# Nanobody replacements at an arsenate reductase interface

The target is arsenate reductase (glutaredoxin) from a Flavobacteriaceae bacterium.

Target sequence: MLIYHNPRCRKSREALDYLNQLNIDLSIILYLSNPLNKKNIIDLLSKLKIKAIDLVRKNELLWKSDYSKKILNEDEVISIIIDNPKLIERPVIEYKETAVIARPIEKLYDFLKNIKP

Starting nanobody sequence: QVQLQESGGGLVQPGGSLRLSCAASGSISGIQIMGWYRQAPGKQRELVAAIDIFGVTFYADSVKGRFTISRDNAKNTVYLQMNSLKPEDTAVYYCTAYDLLRSRKYWGQGTQVTVSS

Folding the sequences together gives this model.
Amino acid sequence: MLIYHNPRCRKSREALDYLNQLNIDLSIILYLSNPLNKKNIIDLLSKLKIKAIDLVRKNELLWKSDYSKKILNEDEVISIIIDNPKLIERPVIEYKETAVIARPIEKLYDFLKNIKP
Amino acid sequence: QVQLQESGGGLVQPGGSLRLSCAASGSISGIQIMGWYRQAPGKQRELVAAIDIFGVTFYADSVKGRFTISRDNAKNTVYLQMNSLKPEDTAVYYCTAYDLLRSRKYWGQGTQVTVSS
């Protein structure tokens, strides 16, 4: 199981702690230190079953100031995310061909029930 | 503060069964995960089984198929059914509870399980 983790984010830390207390075999991806490439983002969006705009933290000042009023296609949003990894909503939990954005934390609980790791 | 009260330990012959119970009391509203650790003489403490409030479980490989963790959320009580006990299961068994809200793990005082002829 993979967690796309931001150590400075409380919700990301809560998800990590929860998975650790259940002793789930977990690989941590520090996506702010080791940025995701285009293939990684496309694969993740497919597993999440969302469009790139739904992966964006729309309350970020960068997004509001530079992008929120523009008409952007899927490739443009993906390029913005690659260039600005802070815009990625977190945490993201990935298992095999599925993933979830664990906000609120109850989405992690439902995800775990469905995959039975 | 959370208090954990363990019961059900004792002496049993190889192949026998025991049922451990642990009741949580006090400030328990944040308790999401309960479980059992064990520590044999001269060994490190190891996680045996864990369960969350939604029924997601973990088992150590050494106990899979022999031990069953269950939970009564209304009583804030966790149970460990230990079947087909072996001498290597001899240890002090500690109940644990993880408070997600406070990010704190609580420990019971431990109960001795001895498997001997």
């Amino acid at each position: 199981m993979l967690i796309y983790h931001n150590p400075r984010c409380r919700k990301s830390r809560e998800a990590l702690d929860y998975l650790n207390q259940l002793n789930i075999d977990l690989s941590i991806i520090l996506y702010l230190s080791n940025p995701l490439n285009k293939k990684n983002i496309i694969d993740l969006l497919s597993k999440l079953k969302i469009k790139a705009i739904d992966l964006v933290r729309k309350n970020e000042l960068l997004w509001k100031s530079d992008y929120s009023k523009k008409i952007l296609n899927e490739d443009e949003v993906i390029s913005i995310i690659i260039d600005n990894p802070k815009l990625i909503e977190r945490p993201v939990i990935e298992y095999k061909e599925t993933a979830v954005i664990a906000r609120p934390i109850e989405k992690l609980y439902d995800f775990l029930k469905n995959i039975k790791p | 503060q959370v208090q954990l009260q363990e019961s059900g330990g004792g002496l049993v012959q190889p192949g026998g069964s025991l049922r451990l119970s642990c009741a949580a009391s006090g400030s328990i509203s944040g308790i999401q995960i309960m479980g059992w650790y064990r520590q044999a003489p001269g060994k490190q403490r190891e996680l045996v089984a864990a369960i969350d409030i939604f029924g997601v479980t973990f088992y150590a490989d050494s106990v899979k198929g022999r031990f069953t963790i269950s939970r009564d959320n209304a009583k804030n009580t966790v149970y460990l059914q230990m079947n087909s006990l072996k001498p290597e299961d001899t240890a002090v068994y500690y109940c644990t509870a993880y408070d997600l809200l406070r990010s704190r793990k609580y420990w019971g005082q431990g109960t001795q399980v001895t498997v001997s002829s």

All structures and effects on binding described here are computed, and none has been tested by experiment.

## Design 1: I33K/L101A

With I33K/L101A, predicted binding comes out weaker than for the parent sequence, here the starting nanobody. Binder I33, in CDR1, rests against target Y18, Q21 and L22, whereas binder L101, in CDR3, has no steady partner. The variant cannot be placed reliably on the target. A charge beside these largely nonpolar side chains is a plausible cause, although the two replacements are not tested separately. Neither is kept.

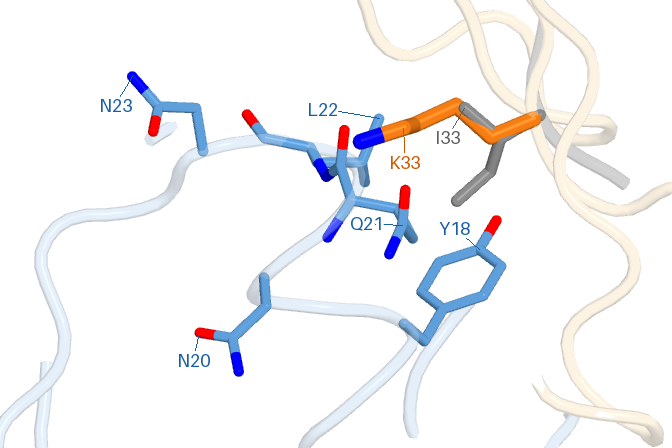
I33K overlaid on the parent pose near target Y18, Q21 and L22, with the old side chain gray, the new one orange and target residues blue. The close-ups each come from a single predicted structure, whose polar contacts are dashed; the text follows the consensus of the predictions, so the two can differ.

## Design 2: V56S

The predicted effect of V56S on binding is unfavorable. Binder V56, in CDR2, lies against target L112 and K113, and the serine variant has no dependable binding orientation. A small polar group probably cannot replace the nonpolar surface that valine offers to leucine and to the hydrocarbon stem of lysine. Valine stays.

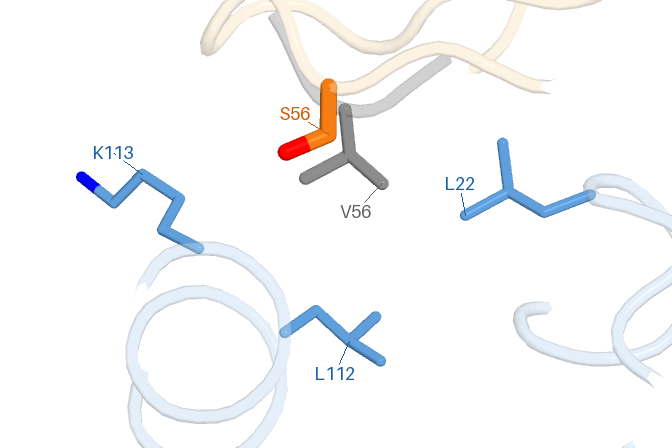
V56S overlaid on the parent pose near target L22, L112 and K113.

## Design 3: D52M/F58I

For D52M/F58I, the computed consequence for complex formation is a loss. In CDR2, binder D52 touches and hydrogen-bonds to target Y18, while binder F58 meets target N23. The variant's placement is uncertain. It lacks both a carboxylate and an aromatic ring, and either absence could be responsible. The pair is dropped.

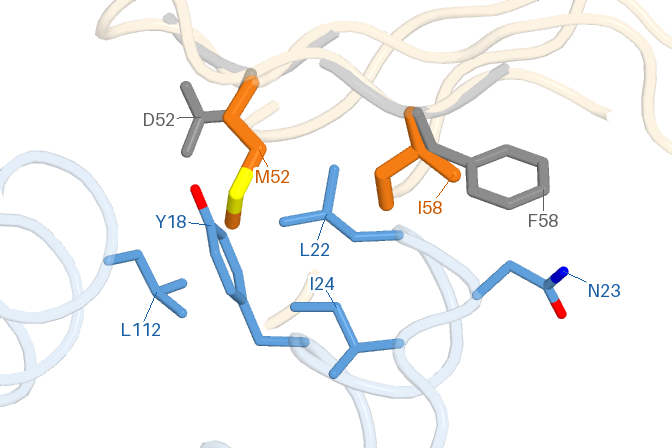
D52M/F58I overlaid on the parent pose near target Y18, L22 and N23.

## Design 4: T57I

With T57I, modeled binding is about equal to that of the parent sequence. Although this CDR2 position lies between two contacting residues, neither threonine nor isoleucine steadily touches the target, which likely explains the indifference. Threonine is retained.

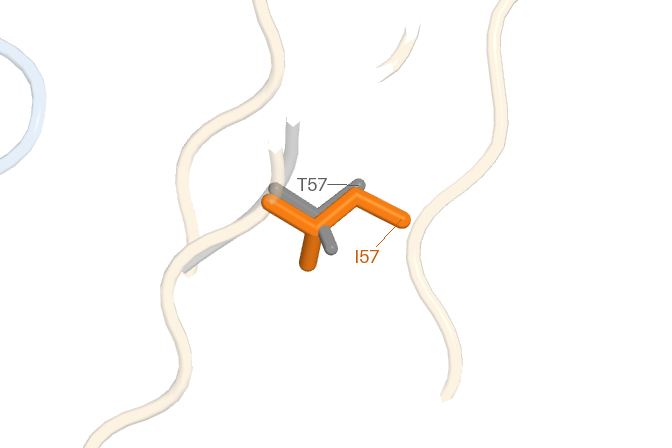
T57I, with no target residue close enough to be drawn.

## Design 5: Y98R

Y98R has an unfavorable effect on predicted binding. Binder Y98, in CDR3, leans on target Q21, and the arginine variant yields no trustworthy complex. A flat ring may suit the glutamine side chain better than a flexible, charged group does. The parent sequence is unchanged.

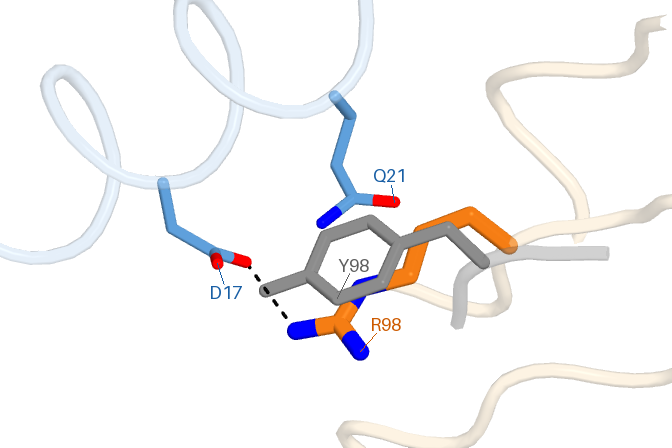
Y98R with target D17 and Q21.

## Design 6: V56Q/F58Y

The modeled consequence of V56Q/F58Y is a loss in complex formation. The original binder residues contact target L112 and K113 (valine) and N23 (phenylalanine), but their replacements cannot be located with confidence. Both add polarity to a nonpolar face of CDR2, which may be the cost, though their shares are unknown. Neither is carried forward.

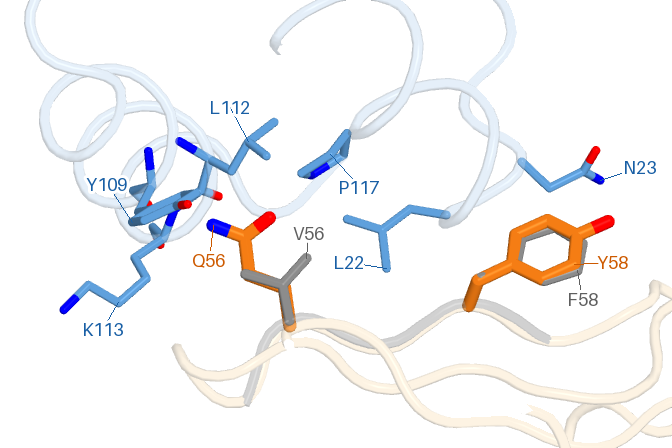
V56Q/F58Y overlaid on the parent pose near target N23, L112 and K113.

## Design 7: F58L

With F58L, binding is predicted to be weaker than for the parent sequence. The ring that meets target N23 is removed, and the nanobody no longer adopts a well-defined pose. Because leucine is also hydrophobic, the result suggests that the size or flat shape of phenylalanine matters. Binder F58 stays.

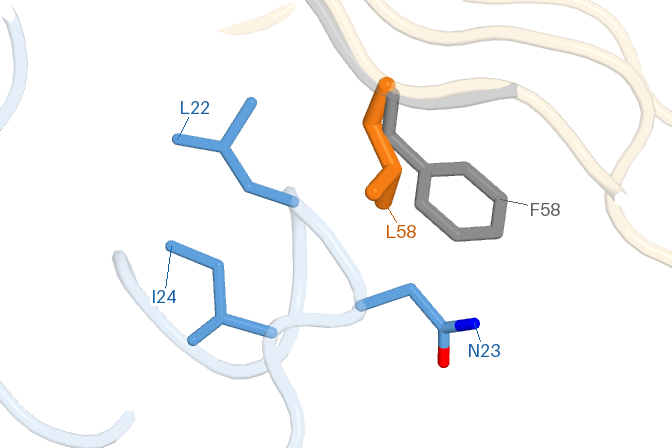
F58L overlaid on the parent pose near target L22, N23 and I24.

## Design 8: Y98P

The computed effect of Y98P on binding is unfavorable. Proline removes the ring that lies against target Q21 and restricts the backbone near the base of CDR3, and no reliable arrangement emerges. Since arginine also fares poorly here, loss of the tyrosine side chain is the simplest shared explanation. Tyrosine is kept.

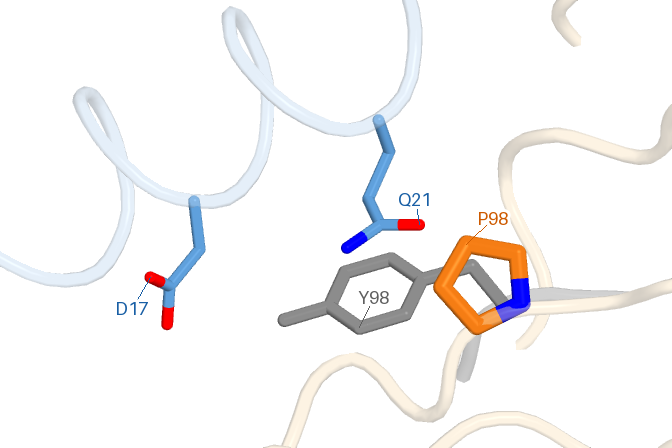
Y98P overlaid on the parent pose near target D17 and Q21.

## Design 9: L100P

For L100P, the predicted consequence for complex formation is a large gain. Leucine and proline at this CDR3 position both sit against target Y18, so the contacts alone do not explain the difference. Proline may hold the loop in a suitable shape while presenting a compact ring to the tyrosine. L100P becomes part of the parent sequence.

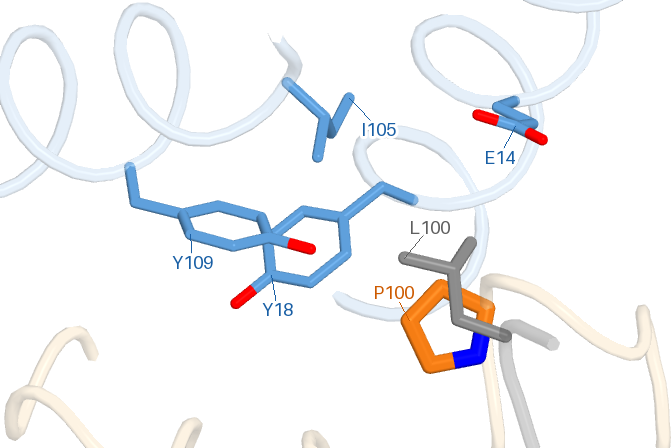
L100P with target E14, Y18, I105 and Y109.

## Design 10: D52E/V56E

With D52E/V56E, computed binding comes out far weaker than for the new parent sequence. In that parent, binder D52 hydrogen-bonds to target Y18, and binder V56 touches target L112 and P117. The variant has no convincing pose. The longer acid at position 52 may fit poorly, and the acid at position 56 brings charge to nonpolar partners. Either could account for the drop, and both are discarded.

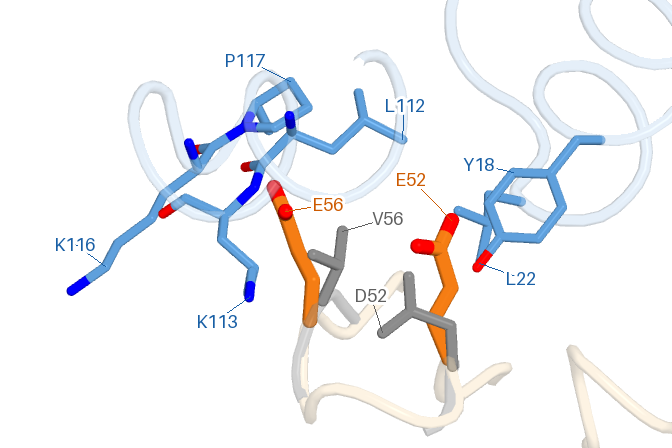
D52E/V56E overlaid on the parent pose near target Y18, L112, K113 and P117.

## Design 11: F54L/S103R

F54L/S103R has a favorable effect on modeled binding. In CDR2, binder L54 preserves the contacts of phenylalanine with target Y109 and K113 and adds a backbone hydrogen bond to the latter. In CDR3, binder S103 only grazes target D17, whereas arginine forms a salt bridge with it and lies along target R13 and E14.

The new interactions apparently outweigh any repulsion from the nearby positive charge of target R13, but neither replacement can be credited alone. Both enter the parent sequence.

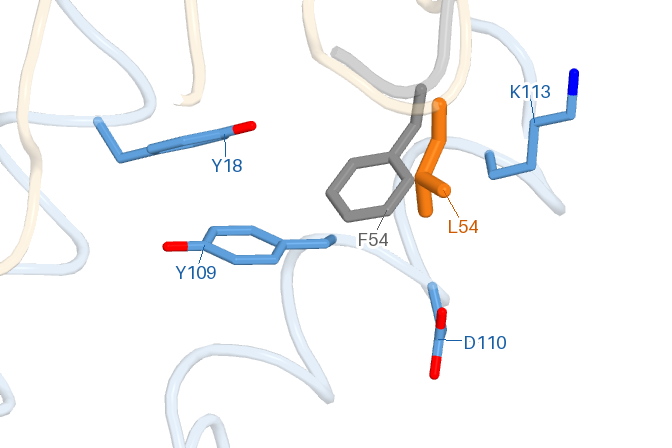
F54L with target Y18, Y109 and K113.

## Design 12: I33W/R103Y

The expected consequence of I33W/R103Y is a large loss in complex formation. In the parent sequence, binder I33 fits against target Y18 and L22, and binder R103 pairs with target D17. The variant's orientation is unresolved. Tryptophan may be too bulky for the first site, and tyrosine cannot form a salt bridge at the second, so either could contribute. Neither is adopted.

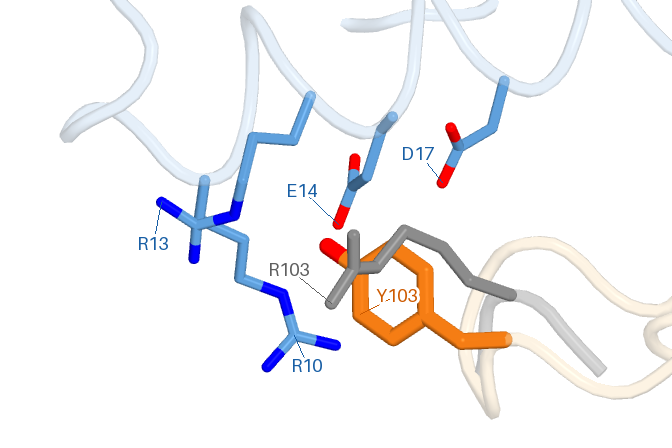
R103Y overlaid on the parent pose near target R13, E14 and D17.

## Design 13: F58K

With F58K, predicted binding is far weaker than for the parent sequence. Binder F58 now contacts target L22 and N23. Lysine still reaches target L22 and gains a hydrogen bond to the backbone of target P117, but gives up N23. The added bond seems a poor exchange for the ring's packing, in agreement with F58L. Phenylalanine is retained.

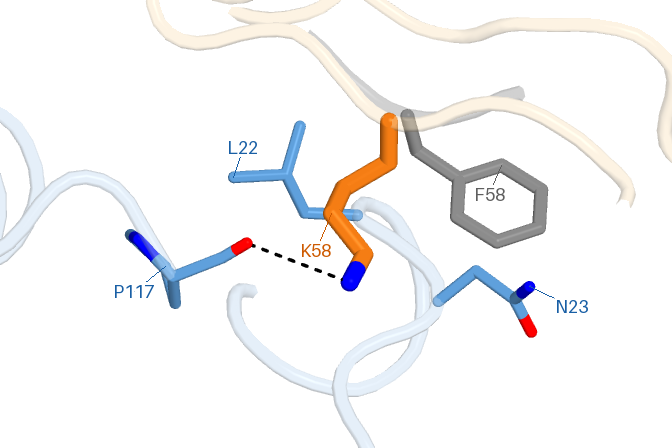
F58K with target L22, N23 and P117.

## Design 14: I33L/L54G

The predicted effect of I33L/L54G on binding is essentially null. Binder L33 touches target Y18 and L22 as isoleucine does, while binder G54 loses the contacts with target Y109 and K113. Elsewhere, binder D52 loses its hydrogen bond to target Y18, and binder V56 leaves target L112 and P117.

In return, binder Q32, L47 and F58 gain contacts with target Y18, L22 and L112, respectively. These shifts may roughly cancel. The parent sequence stays as it is.

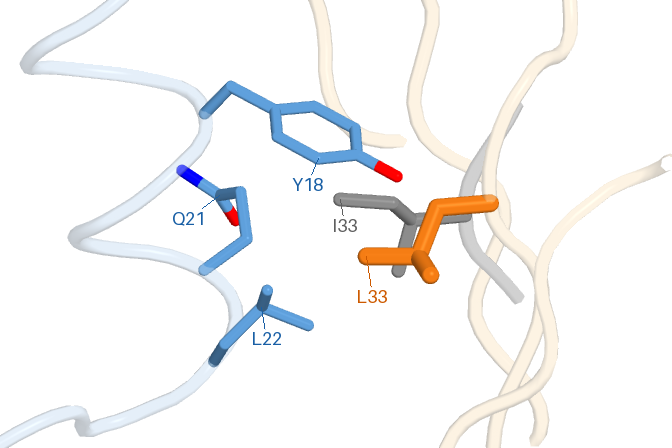
I33L with target Y18, Q21 and L22.

## Design 15: L54P

For L54P, the computed consequence for complex formation is a gain. Proline keeps both the packing and the backbone hydrogen bond with target K113, but no longer touches target Y109. No added contact at this position explains the improvement, which may instead reflect a stiffer CDR2 turn. L54P is carried forward.

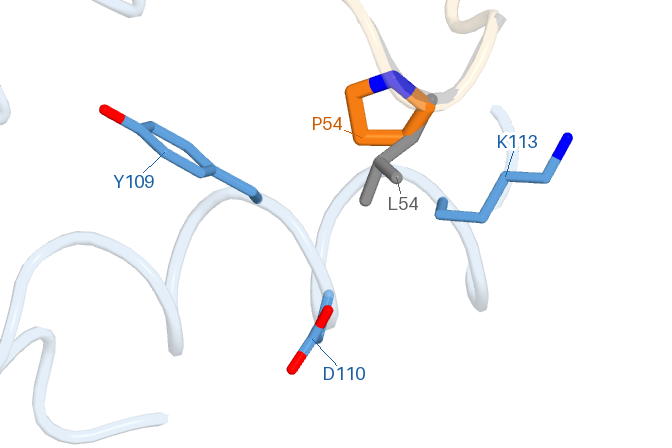
L54P with target Y109, D110 and K113.

## Design 16: D52G

With D52G, modeled binding comes out far weaker than for the parent sequence. Binder D52 hydrogen-bonds to target Y18 and nestles against both that residue and target L22. With glycine, the complex is poorly defined. Design 14 loses the hydrogen bond at no net cost, so lost packing or a looser loop probably contributes here. Aspartate stays.

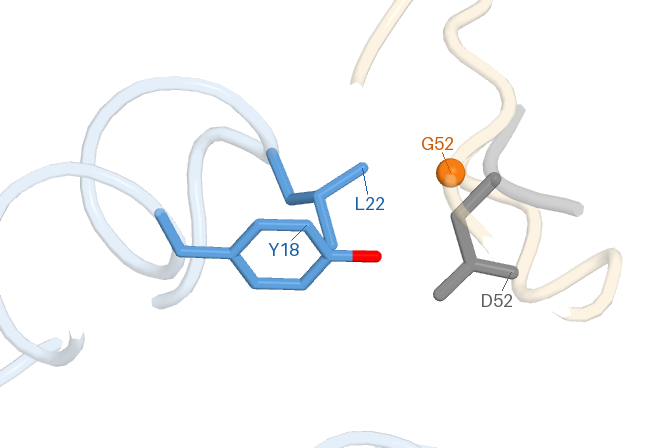
D52G with target Y18 and L22.

## Design 17: V56D

V56D has a strongly unfavorable effect on predicted binding. Valine rests on target L112 and P117, and the aspartate variant finds no credible placement. A carboxylate is costly to remove from water, and these nonpolar partners likely offer little in return. A need for nonpolar surface also fits the designs carrying serine, glutamine or glutamate here. The replacement is dropped.

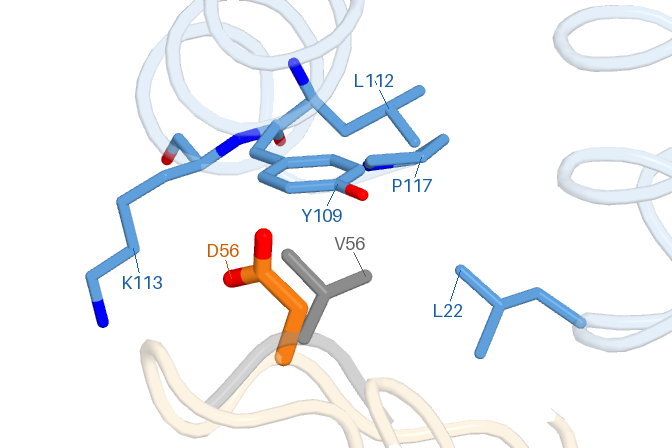
V56D overlaid on the parent pose near target L112, K113 and P117.

## Final design and target preferences

Design 15 is the best overall and differs from the start by F54P/L100P/S103R. Its predicted binding is far better than that of the starting nanobody, and its interface is modeled with confidence.

Final sequence: QVQLQESGGGLVQPGGSLRLSCAASGSISGIQIMGWYRQAPGKQRELVAAIDIPGVTFYADSVKGRFTISRDNAKNTVYLQMNSLKPEDTAVYYCTAYDPLRRRKYWGQGTQVTVSS

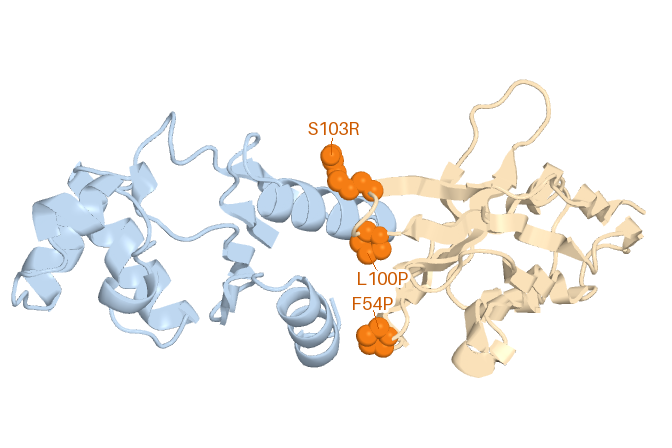
The whole final complex, with the target pale blue, the binder pale orange and the side chains that differ from the start shown as orange spheres.

The modeled site centers on target Y18, Q21 and L22, on one helix, and the adjoining loop residue N23. Binder Q32, I33, D52 and P100 surround the tyrosine, binder Y98 and K105 engage the glutamine, and binder F58 and framework L47 meet the asparagine. Here the predictions favor aspartate at binder position 52, phenylalanine at 58, tyrosine at 98 and proline at 100. A medium-sized aliphatic residue appears to suit position 33, although that evidence comes only from paired replacements.

Toward the target's C terminus, the predictions favor nonpolar binder V56 against target L112 and P117, and binder P54 against target K113. On the other flank, binder R103 supplies a positive partner for target D17, though its benefit is never isolated.

The predictions disfavor polar or charged residues at binder position 56, removal of the ring at 58 or 98, and loss of the side chain at 52. They favor proline selectively: it helps at positions 54 and 100, where it preserves contact with the target, and hurts at 98, where it displaces a contacting tyrosine.